# Nanobody design against a Bacteroidota PIN domain nuclease

The target is the PIN domain nuclease of a toxin-antitoxin system from Bacteroidota.

Target sequence: MNLLLDTHIIIWFITNDDKLSKKIKDLIEDSKNKCFVSIASYWELSIKYTLGRLNLNSTIEEIFSIIEKSGFDILPITLNHIIQLSKLEHSHNDPFDRLMISQSIIEKLYMVSNDNYFPAYKIQLINK

Starting nanobody, numbered sequentially along the chain: EVQLVESGGGLVQAGGSLRLSCVASGIPVEKLALAWYRQPPGNERDWVATIVNRRTKYADSVKGRFTVSRDNAKNTLYLQMNSLEPEDTATYYCWDYLRQIWGQGTLVTVSS

This is the structural model for those sequences.
């Protein structure tokens, strides 16, 4: 499977946080699966870091380094992703989530997230 | 307090093999995000390999020759180094990403 990891899933994985279920951890660790991280997640992390809302002792550069060195591929934003945003049937407050949802639709990726809003979208969702 | 102690360095001939150890204390090794770095004489530290949970990544210069593994019972991370070249001569360090802790290093010398 080709997976798109949301920002919380990424942080829980690199910190070995118990909030990450064994099911999702095993999927991410399975070498048959390719894992993507949206460039939008890096942007979201930068914002949280600047606001003091990212509860890690590491610098932003070290956080980005561990994500890259975990073997996740960066998924860039394309015009088609942006066009898809305008076609989403639902609206919620998080522009980063909406962009990642659009990317998962266009790129035909499995979205990995525990977010309560994601089940409302017509996407391939892995949660819990 | 978390501590990392490297060992297993030494002199080896080109083409040979060596296994380095990084013994962790203060936290189970399977809960760490760890890397191997190396510092060639007179140079800066270079990244070698990373292990996060069960995902591994290697620098291009060592891919296919070096392998990371863990022994949770011994609380130890290993670096298996095969097909060693003189360019692999360096002091090798274990690094904890989240706590920003270095080990003290172990010297590897590869003779031609």

All structures and binding effects described here are predicted by computation and have not been measured.

## Candidate 1

E30S + R54K leaves computed binding essentially unchanged, so neither replacement is kept. In CDR1, Glu30 only grazes target Asn16, while Ser30 makes a backbone hydrogen bond to it. In CDR2, Lys54 keeps arginine's positive charge, along with its packing and backbone hydrogen bond to target Glu29.

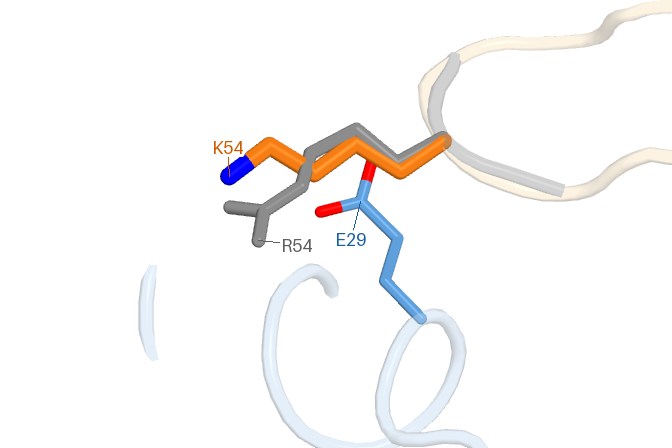
R54K beside target Glu29, with the old side chain gray, the new one orange and target residues blue. The close-ups each come from a single predicted structure, whose polar contacts are dashed; the text goes by what most predictions agree on, which may be fewer bonds.

## Candidate 2

R54A + R55D is strongly disfavored by the calculation, which finds no reliable binding position. Binder Arg55 had rested against target Phe13, Ile28 and Phe72 and hydrogen-bonded to the backbone of Ile28, Ser70 and Gly71. A short, acidic aspartate probably suits neither these nonpolar groups nor nearby target Glu29, whose positive partner at binder position 54 is also removed.

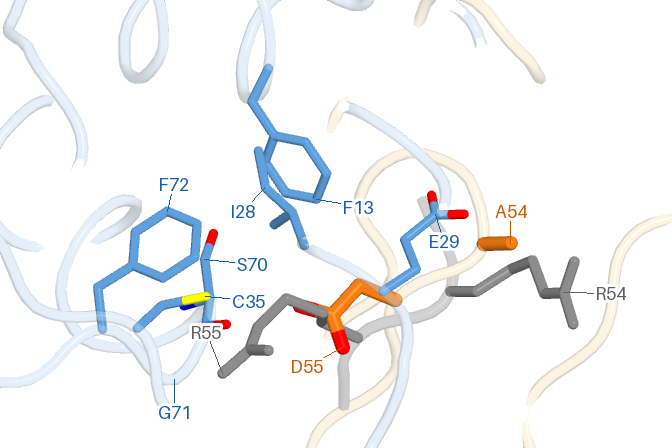
R55D and R54A near target Phe13, Ile28, Glu29 and Phe72.

## Candidate 3

With R54K + Y97Q + L98F, computed binding goes down sharply. Binder Lys54 keeps its contacts, and in CDR3, Gln97 retains tyrosine's backbone hydrogen bond to target Ser58 and packing on Ile66. Phe98 reaches beyond leucine's partner, target Thr15, to Ile14, Leu56 and Ile66. The contacts do not explain the loss, though the earlier tolerance of lysine points toward the CDR3 replacements.

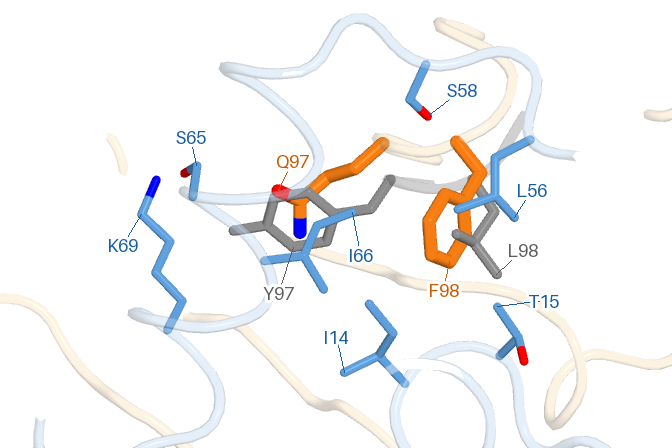
L98F and Y97Q with target Ile14, Thr15, Leu56, Ser58 and Ile66.

## Candidate 4

E30L + R55L + Y97D is predicted to bind far more weakly. The nanobody docks differently: Leu30 lies against a largely hydrophobic target patch including Ile14, Leu56, Ile63 and Ile66, Asp97 forms a salt bridge with target Lys69, and Leu55 has no lasting contact. With the whole arrangement altered, this says little about any one replacement at its original site.

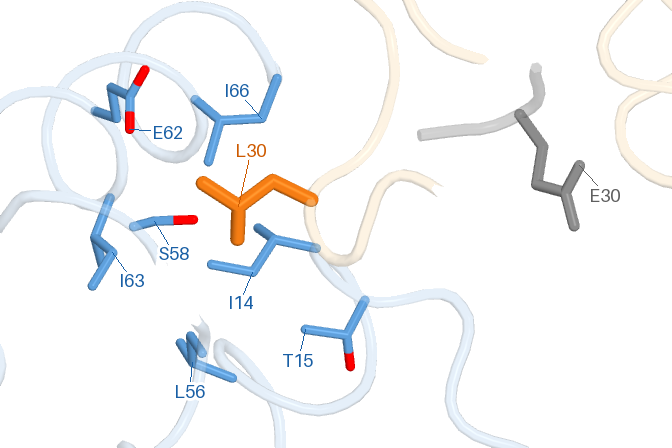
E30L near target Ile14, Leu56, Ile63 and Ile66, with the old binder laid onto the new pose.

## Candidate 5

The modelled interface deteriorates severely with T50Y + N53S + L98F, and no dependable complex emerges. Binder Thr50 had packed on target Lys69, where tyrosine may be too bulky. Asn53 had hydrogen-bonded to target Lys25 and the Phe13 backbone, which serine may be too short to reach. Phe98 again features in a large loss, but not in isolation.

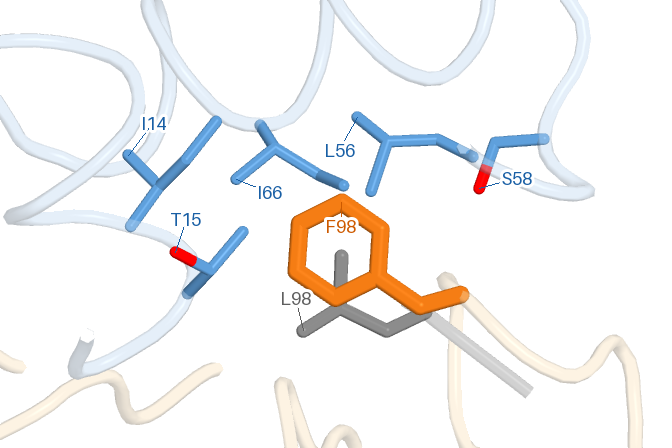
L98F with target Ile14, Thr15, Leu56 and Ile66.

## Candidate 6

K31G + A33S + R55E is heavily disfavored by the calculation, leaving the nanobody's placement uncertain. In CDR1, glycine removes a lysine that brushed target Asn16, and serine adds polarity where alanine met target Ile66. Glu55 again puts negative charge by target Phe13 and Phe72, plausibly an unsuitable setting for an acid.

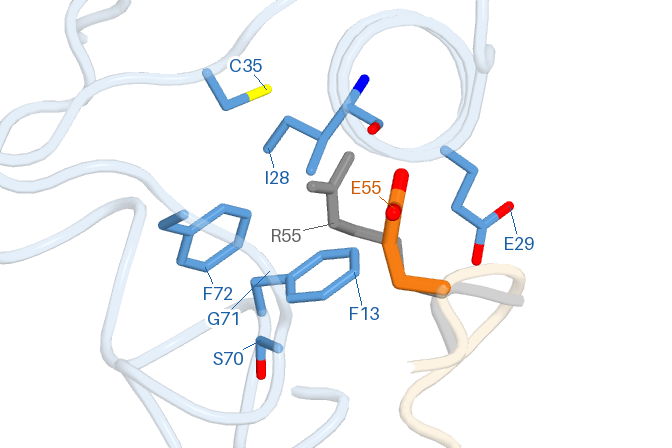
R55E near target Phe13, Ile28, Glu29 and Phe72, with the variant laid onto the earlier design's pose.

## Candidate 7

For R54I + K57H, computed binding goes down. Binder Ile54 still touches target Glu29 but loses the backbone hydrogen bond and offers no complementary charge. In CDR2, His57 lies along target Lys69, Ser70 and Gly71 without lysine's hydrogen bond to the Glu68 backbone. Binder Arg55 also slips off target Ile28, suggesting a less snug loop.

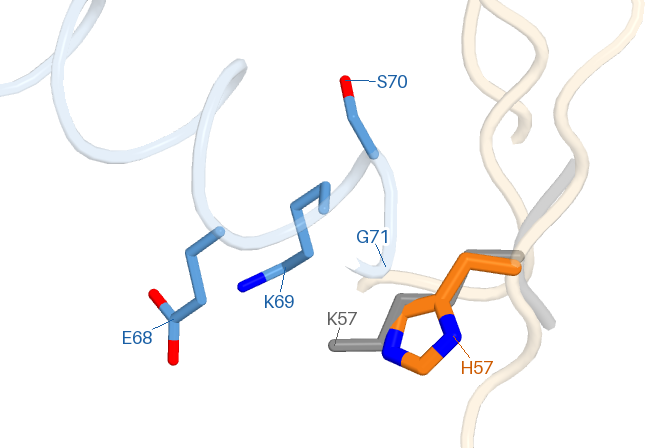
K57H with target Glu68, Lys69, Ser70 and Gly71.

## Candidate 8

N53R + Y97F + Q100K is predicted to bind more weakly. Binder Arg53 gains a salt bridge to target Glu29, but gives up the Phe13 backbone hydrogen bond and approaches the like charge of Lys25. Phe97 loses the bond to target Ser58, while Lys100 trades glutamine's hydrogen bonds to target Asn57 and Glu62 for a salt bridge with Glu62. Binder Val52 and Arg54 lose contacts too, so the new charge pairs apparently fail to offset a disturbed fit.

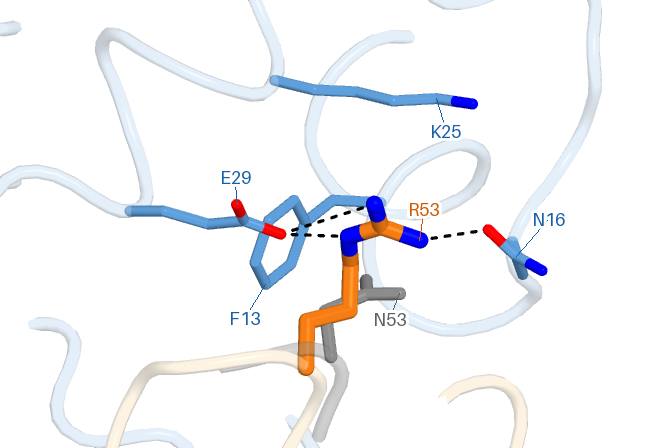
N53R among target Phe13, Asn16, Lys25 and Glu29.

## Candidate 9

L98M + Q100M is predicted to bind more tightly and becomes the working design. Binder residue 98 shifts from target Thr15 to Leu56. Met100 gives up glutamine's hydrogen bonds and lies along target Ser58, Thr59 and Glu62. A flexible nonpolar chain may cover this junction of loop and helix better, although the two replacements are not separated here.

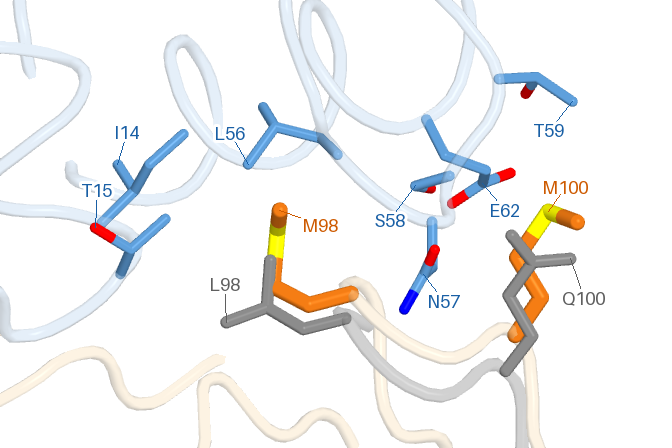
L98M and Q100M with target Thr15, Leu56, Ser58, Thr59 and Glu62.

## Candidate 10

With E30S + L32M + R54K, the modelled interface neither improves nor deteriorates, and the working design stands. Binder Ser30 again makes a backbone hydrogen bond to target Asn16, and Lys54 again matches arginine at target Glu29. CDR1 position 32 has no persistent target contact as either leucine or methionine.

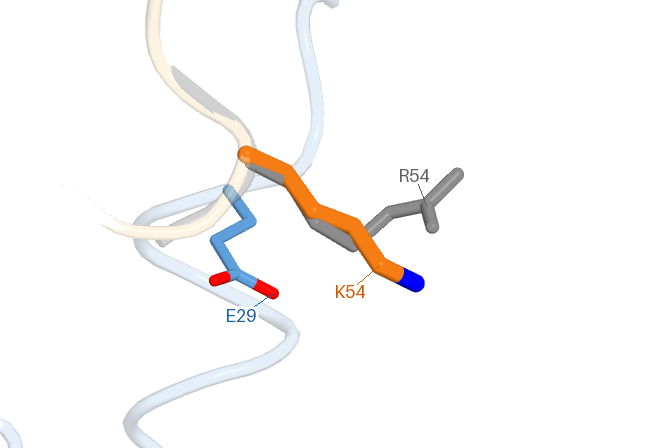
R54K next to target Glu29.

## Candidate 11

V29I + L32M + M98L is favored by the calculation and becomes the working design. The restored Leu98 packs on target Thr15 and Ile66. Binder Ile29 and Met32 make no stable target contact, so any effect is probably indirect, through the shape of CDR1.

Nearby, binder Lys31 gains a hydrogen bond to the target Asn16 backbone, Val52 reaches target Ile14, and Asn53 settles against target Asn16 while losing its bond to Lys25. Since Met98 proves dispensable, Met100 looks the likelier source of the previous gain.

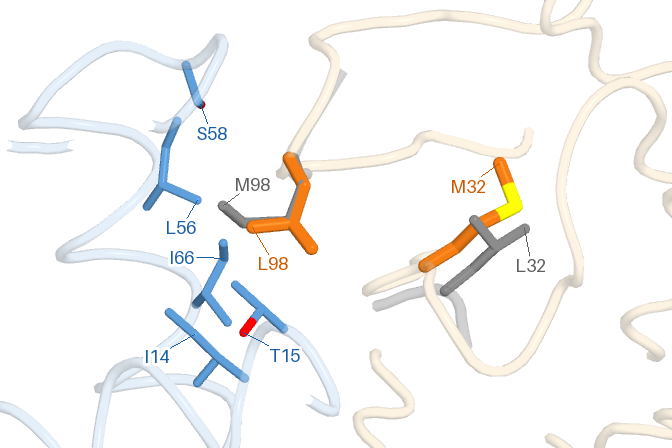
M98L and L32M, shown with target Ile14, Thr15, Leu56 and Ile66.

## Candidate 12

The modelled interface deteriorates with E30D + Y97H + M100A. Binder Asp30 keeps the backbone hydrogen bond that Glu30 now makes to target Asn16. His97 keeps tyrosine's contacts and adds a hydrogen bond to target Glu62, and Leu98 gains a backbone bond to target Ser58. Ala100, however, only skims Ser58, and the loss of methionine's coverage plausibly outweighs these additions.

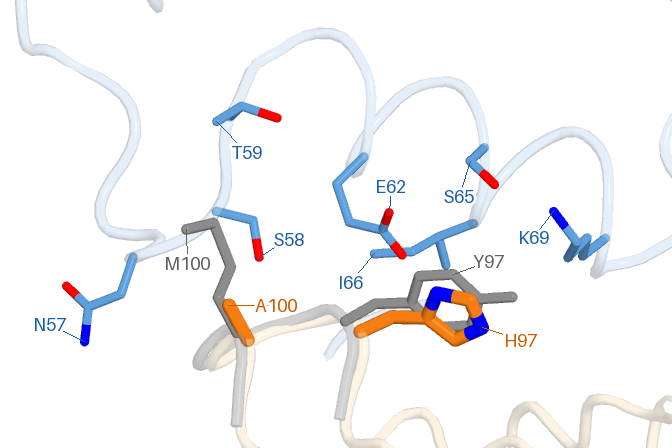
Y97H and M100A with target Ser58, Thr59, Glu62 and Ile66.

## Candidate 13

R55G + Y97L + L98H sends computed binding steeply down, with no credible docking position. Glycine removes the binder side chain that covered target Phe13 and Phe72, while both CDR3 residues against target Ile66 change shape and one becomes polar. Disturbing both areas together may leave too little to orient the nanobody.

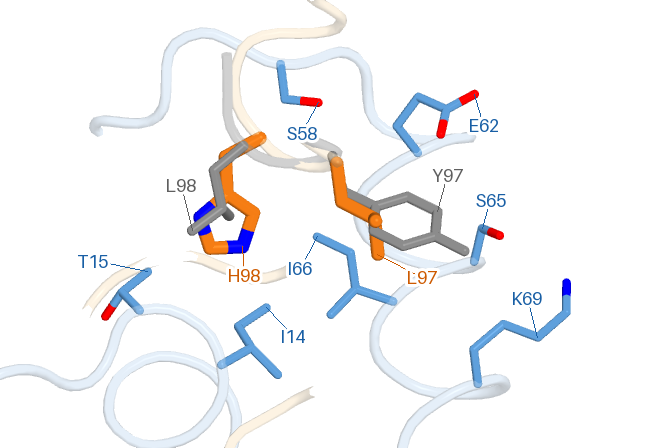
L98H and Y97L near target Thr15, Ser58 and Ile66, with the variant laid onto the earlier design's pose.

## Candidate 14

R55L + Y97W + L98P is predicted to bind much more weakly, and the complex is poorly defined. Binder Leu55 cannot make arginine's side-chain hydrogen bonds, Trp97 needs more room by target Ile66, and Pro98 constrains the backbone where leucine met target Thr15 and Ile66. Their separate effects cannot be distinguished.

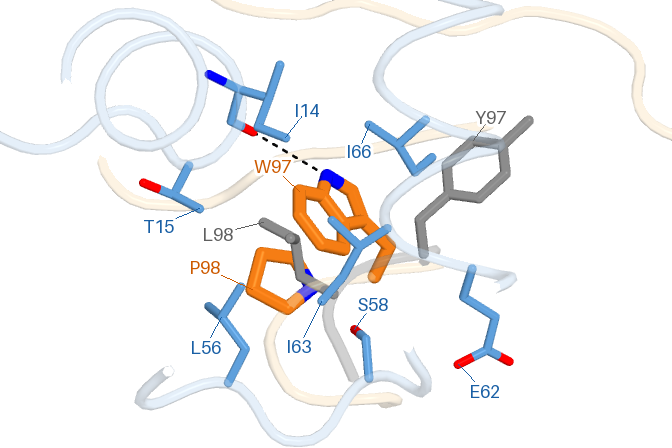
Y97W and L98P near target Thr15, Ser58, Glu62 and Ile66.

## Candidate 15

The calculation disfavors V52S + N53Q. In CDR2, Val52 had nestled against target Phe13, Ile14 and Ile66, whereas serine touches only Ser70. Gln53 keeps the bond to the target Phe13 backbone and adds one to Lys25, but binder Arg54 leaves target Glu29 and Arg55 leaves Phe13. Losing a hydrophobic anchor, lengthening its neighbor, or both, seems to displace the loop.

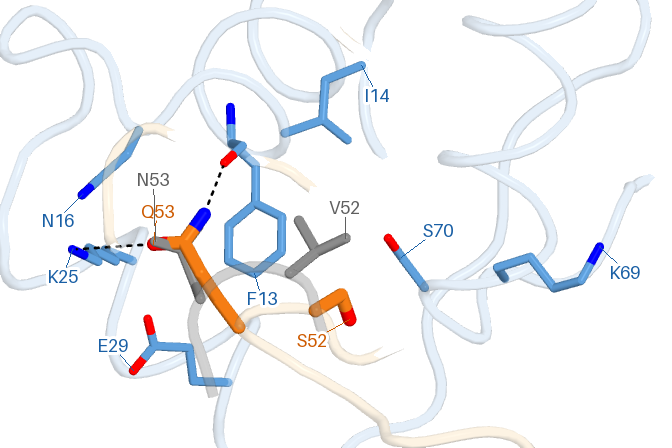
N53Q and V52S with target Phe13, Ile14, Lys25, Glu29 and Ser70.

## Candidate 16

Computed binding goes down with R54N + Y97N. Binder Asn54 hydrogen-bonds to target Glu29 but cannot form the salt bridge that Arg54 makes in the working design. Asn97 keeps tyrosine's contacts and adds a hydrogen bond to target Glu62, while binder Trp95 loses its own bond to that residue. The missing charge or the missing aromatic ring could be responsible.

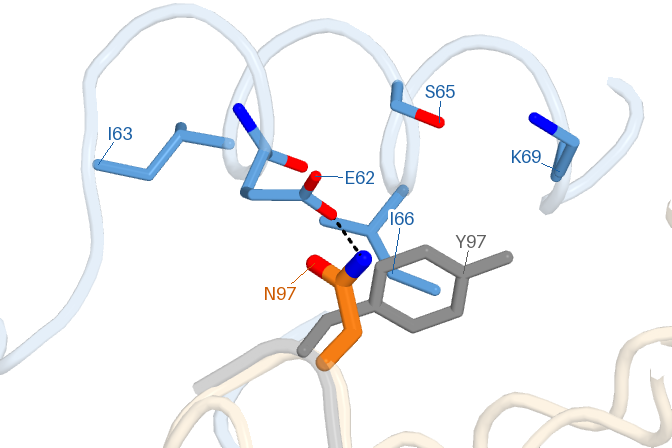
Y97N near target Glu62, Ile66 and Lys69.

## Candidate 17

With E30S + L34N + R55L, the modelled interface improves, and this candidate becomes the working design. Binder Leu55 gives up arginine's hydrogen bonds to the target backbone and packs on Phe13, Glu29, Ser70 and Phe72. Ser30 retains the bond to target Asn16, and CDR1 position 34 has no sustained target contact before or after.

Leucine plausibly suits the two aromatic rings, though the gain belongs to the three replacements together. Its presence in two strongly disfavored candidates suggests that its value depends on the rest of the binder, including Tyr97, which both had replaced.

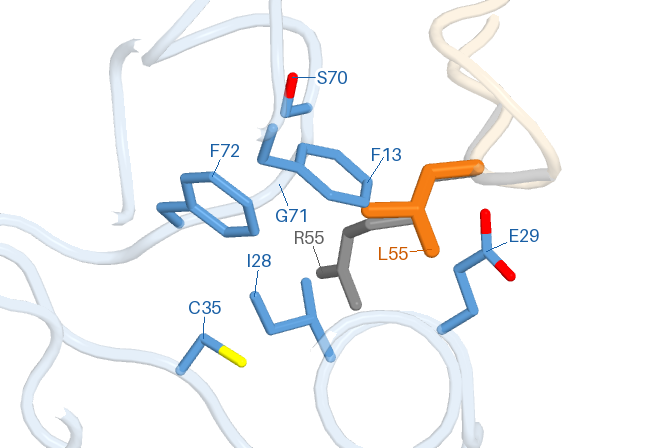
R55L with target Phe13, Glu29, Ser70 and Phe72.

## Candidate 18

S30R + K57P + L98H is predicted to bind far more weakly. Binder Arg30 keeps the bond to target Asn16, and Pro57 still touches target Lys69, though proline may strain the backbone. His98 stays on target Thr15 and hydrogen-bonds to the Ile14 backbone, but leaves Ile66. Binder Lys31 also loses a salt bridge to target Asp18. These changes only partly explain so large a drop.

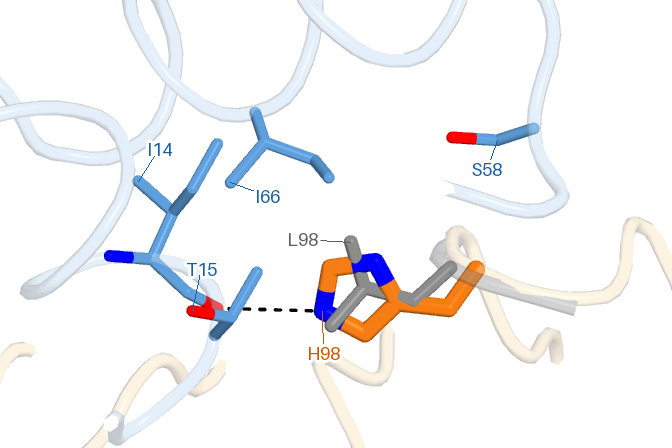
L98H with target Ile14, Thr15, Ser58 and Ile66.

## Candidate 19

N53T + L55M is disfavored by the calculation. Binder Thr53 hydrogen-bonds to target Glu29 instead of the Phe13 backbone and no longer touches Lys25. Met55 stays on target Phe13 and Glu29 but loses Ser70 and Phe72, suggesting that branched leucine fills this site better.

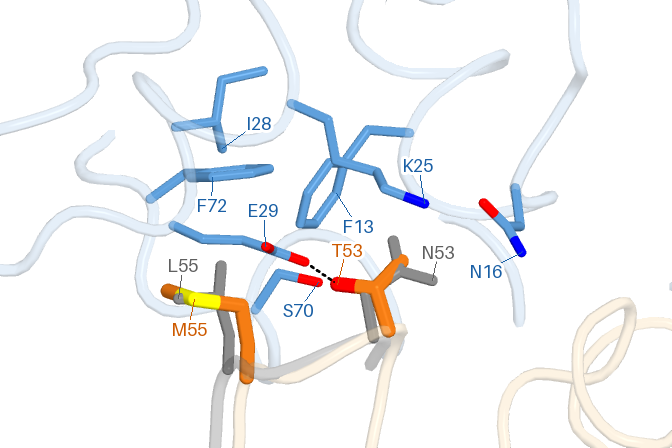
L55M and N53T with target Phe13, Lys25, Glu29, Ser70 and Phe72.

## The final design and what the target favors

Candidate 17 is the best design overall. It carries V29I + E30S + L32M + L34N + R55L + Q100M and is predicted to bind much more tightly than the starting nanobody, with a confidently modelled interface.

Final sequence: EVQLVESGGGLVQAGGSLRLSCVASGIPISKMANAWYRQPPGNERDWVATIVNRLTKYADSVKGRFTVSRDNAKNTLYLQMNSLEPEDTATYYCWDYLRMIWGQGTLVTVSS

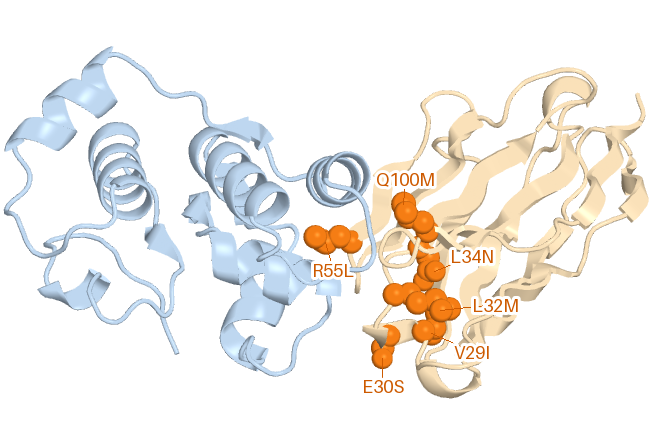
The final complex, with the target pale blue, the binder pale orange and side chains that differ from the start as orange spheres.

The predictions favor nonpolar coverage of target Phe13, Ile14, Ile66 and Phe72, supplied by binder Ala33, Val52, Leu55, Tyr97 and Leu98. Position 55 also accommodates arginine, and position 100 appears to prefer a long, uncharged chain such as methionine across target Ser58, Thr59 and Glu62. Binder Trp47, Thr50 and Lys57 rest against target Lys69.

Around this core, the calculations favor Asn53 for its hydrogen bond to the target Phe13 backbone, and a positive residue at binder position 54. In the final model, Arg54 pairs with target Asp26 and Glu29, and binder Lys31 pairs with target Asp18. Serine suffices at binder position 30, whose bond to target Asn16 comes from the backbone.

The predictions argue against acids or glycine at binder position 55, serine at 52, uncharged residues at 54, alanine at 100, and rings at 98. Every candidate replacing Asn53 or Tyr97 is also disfavored, often despite new hydrogen bonds or salt bridges. Because all candidates combine replacements, these are inferences from patterns, and they favor preserving the nonpolar fit and existing backbone hydrogen bonds over adding polar contacts.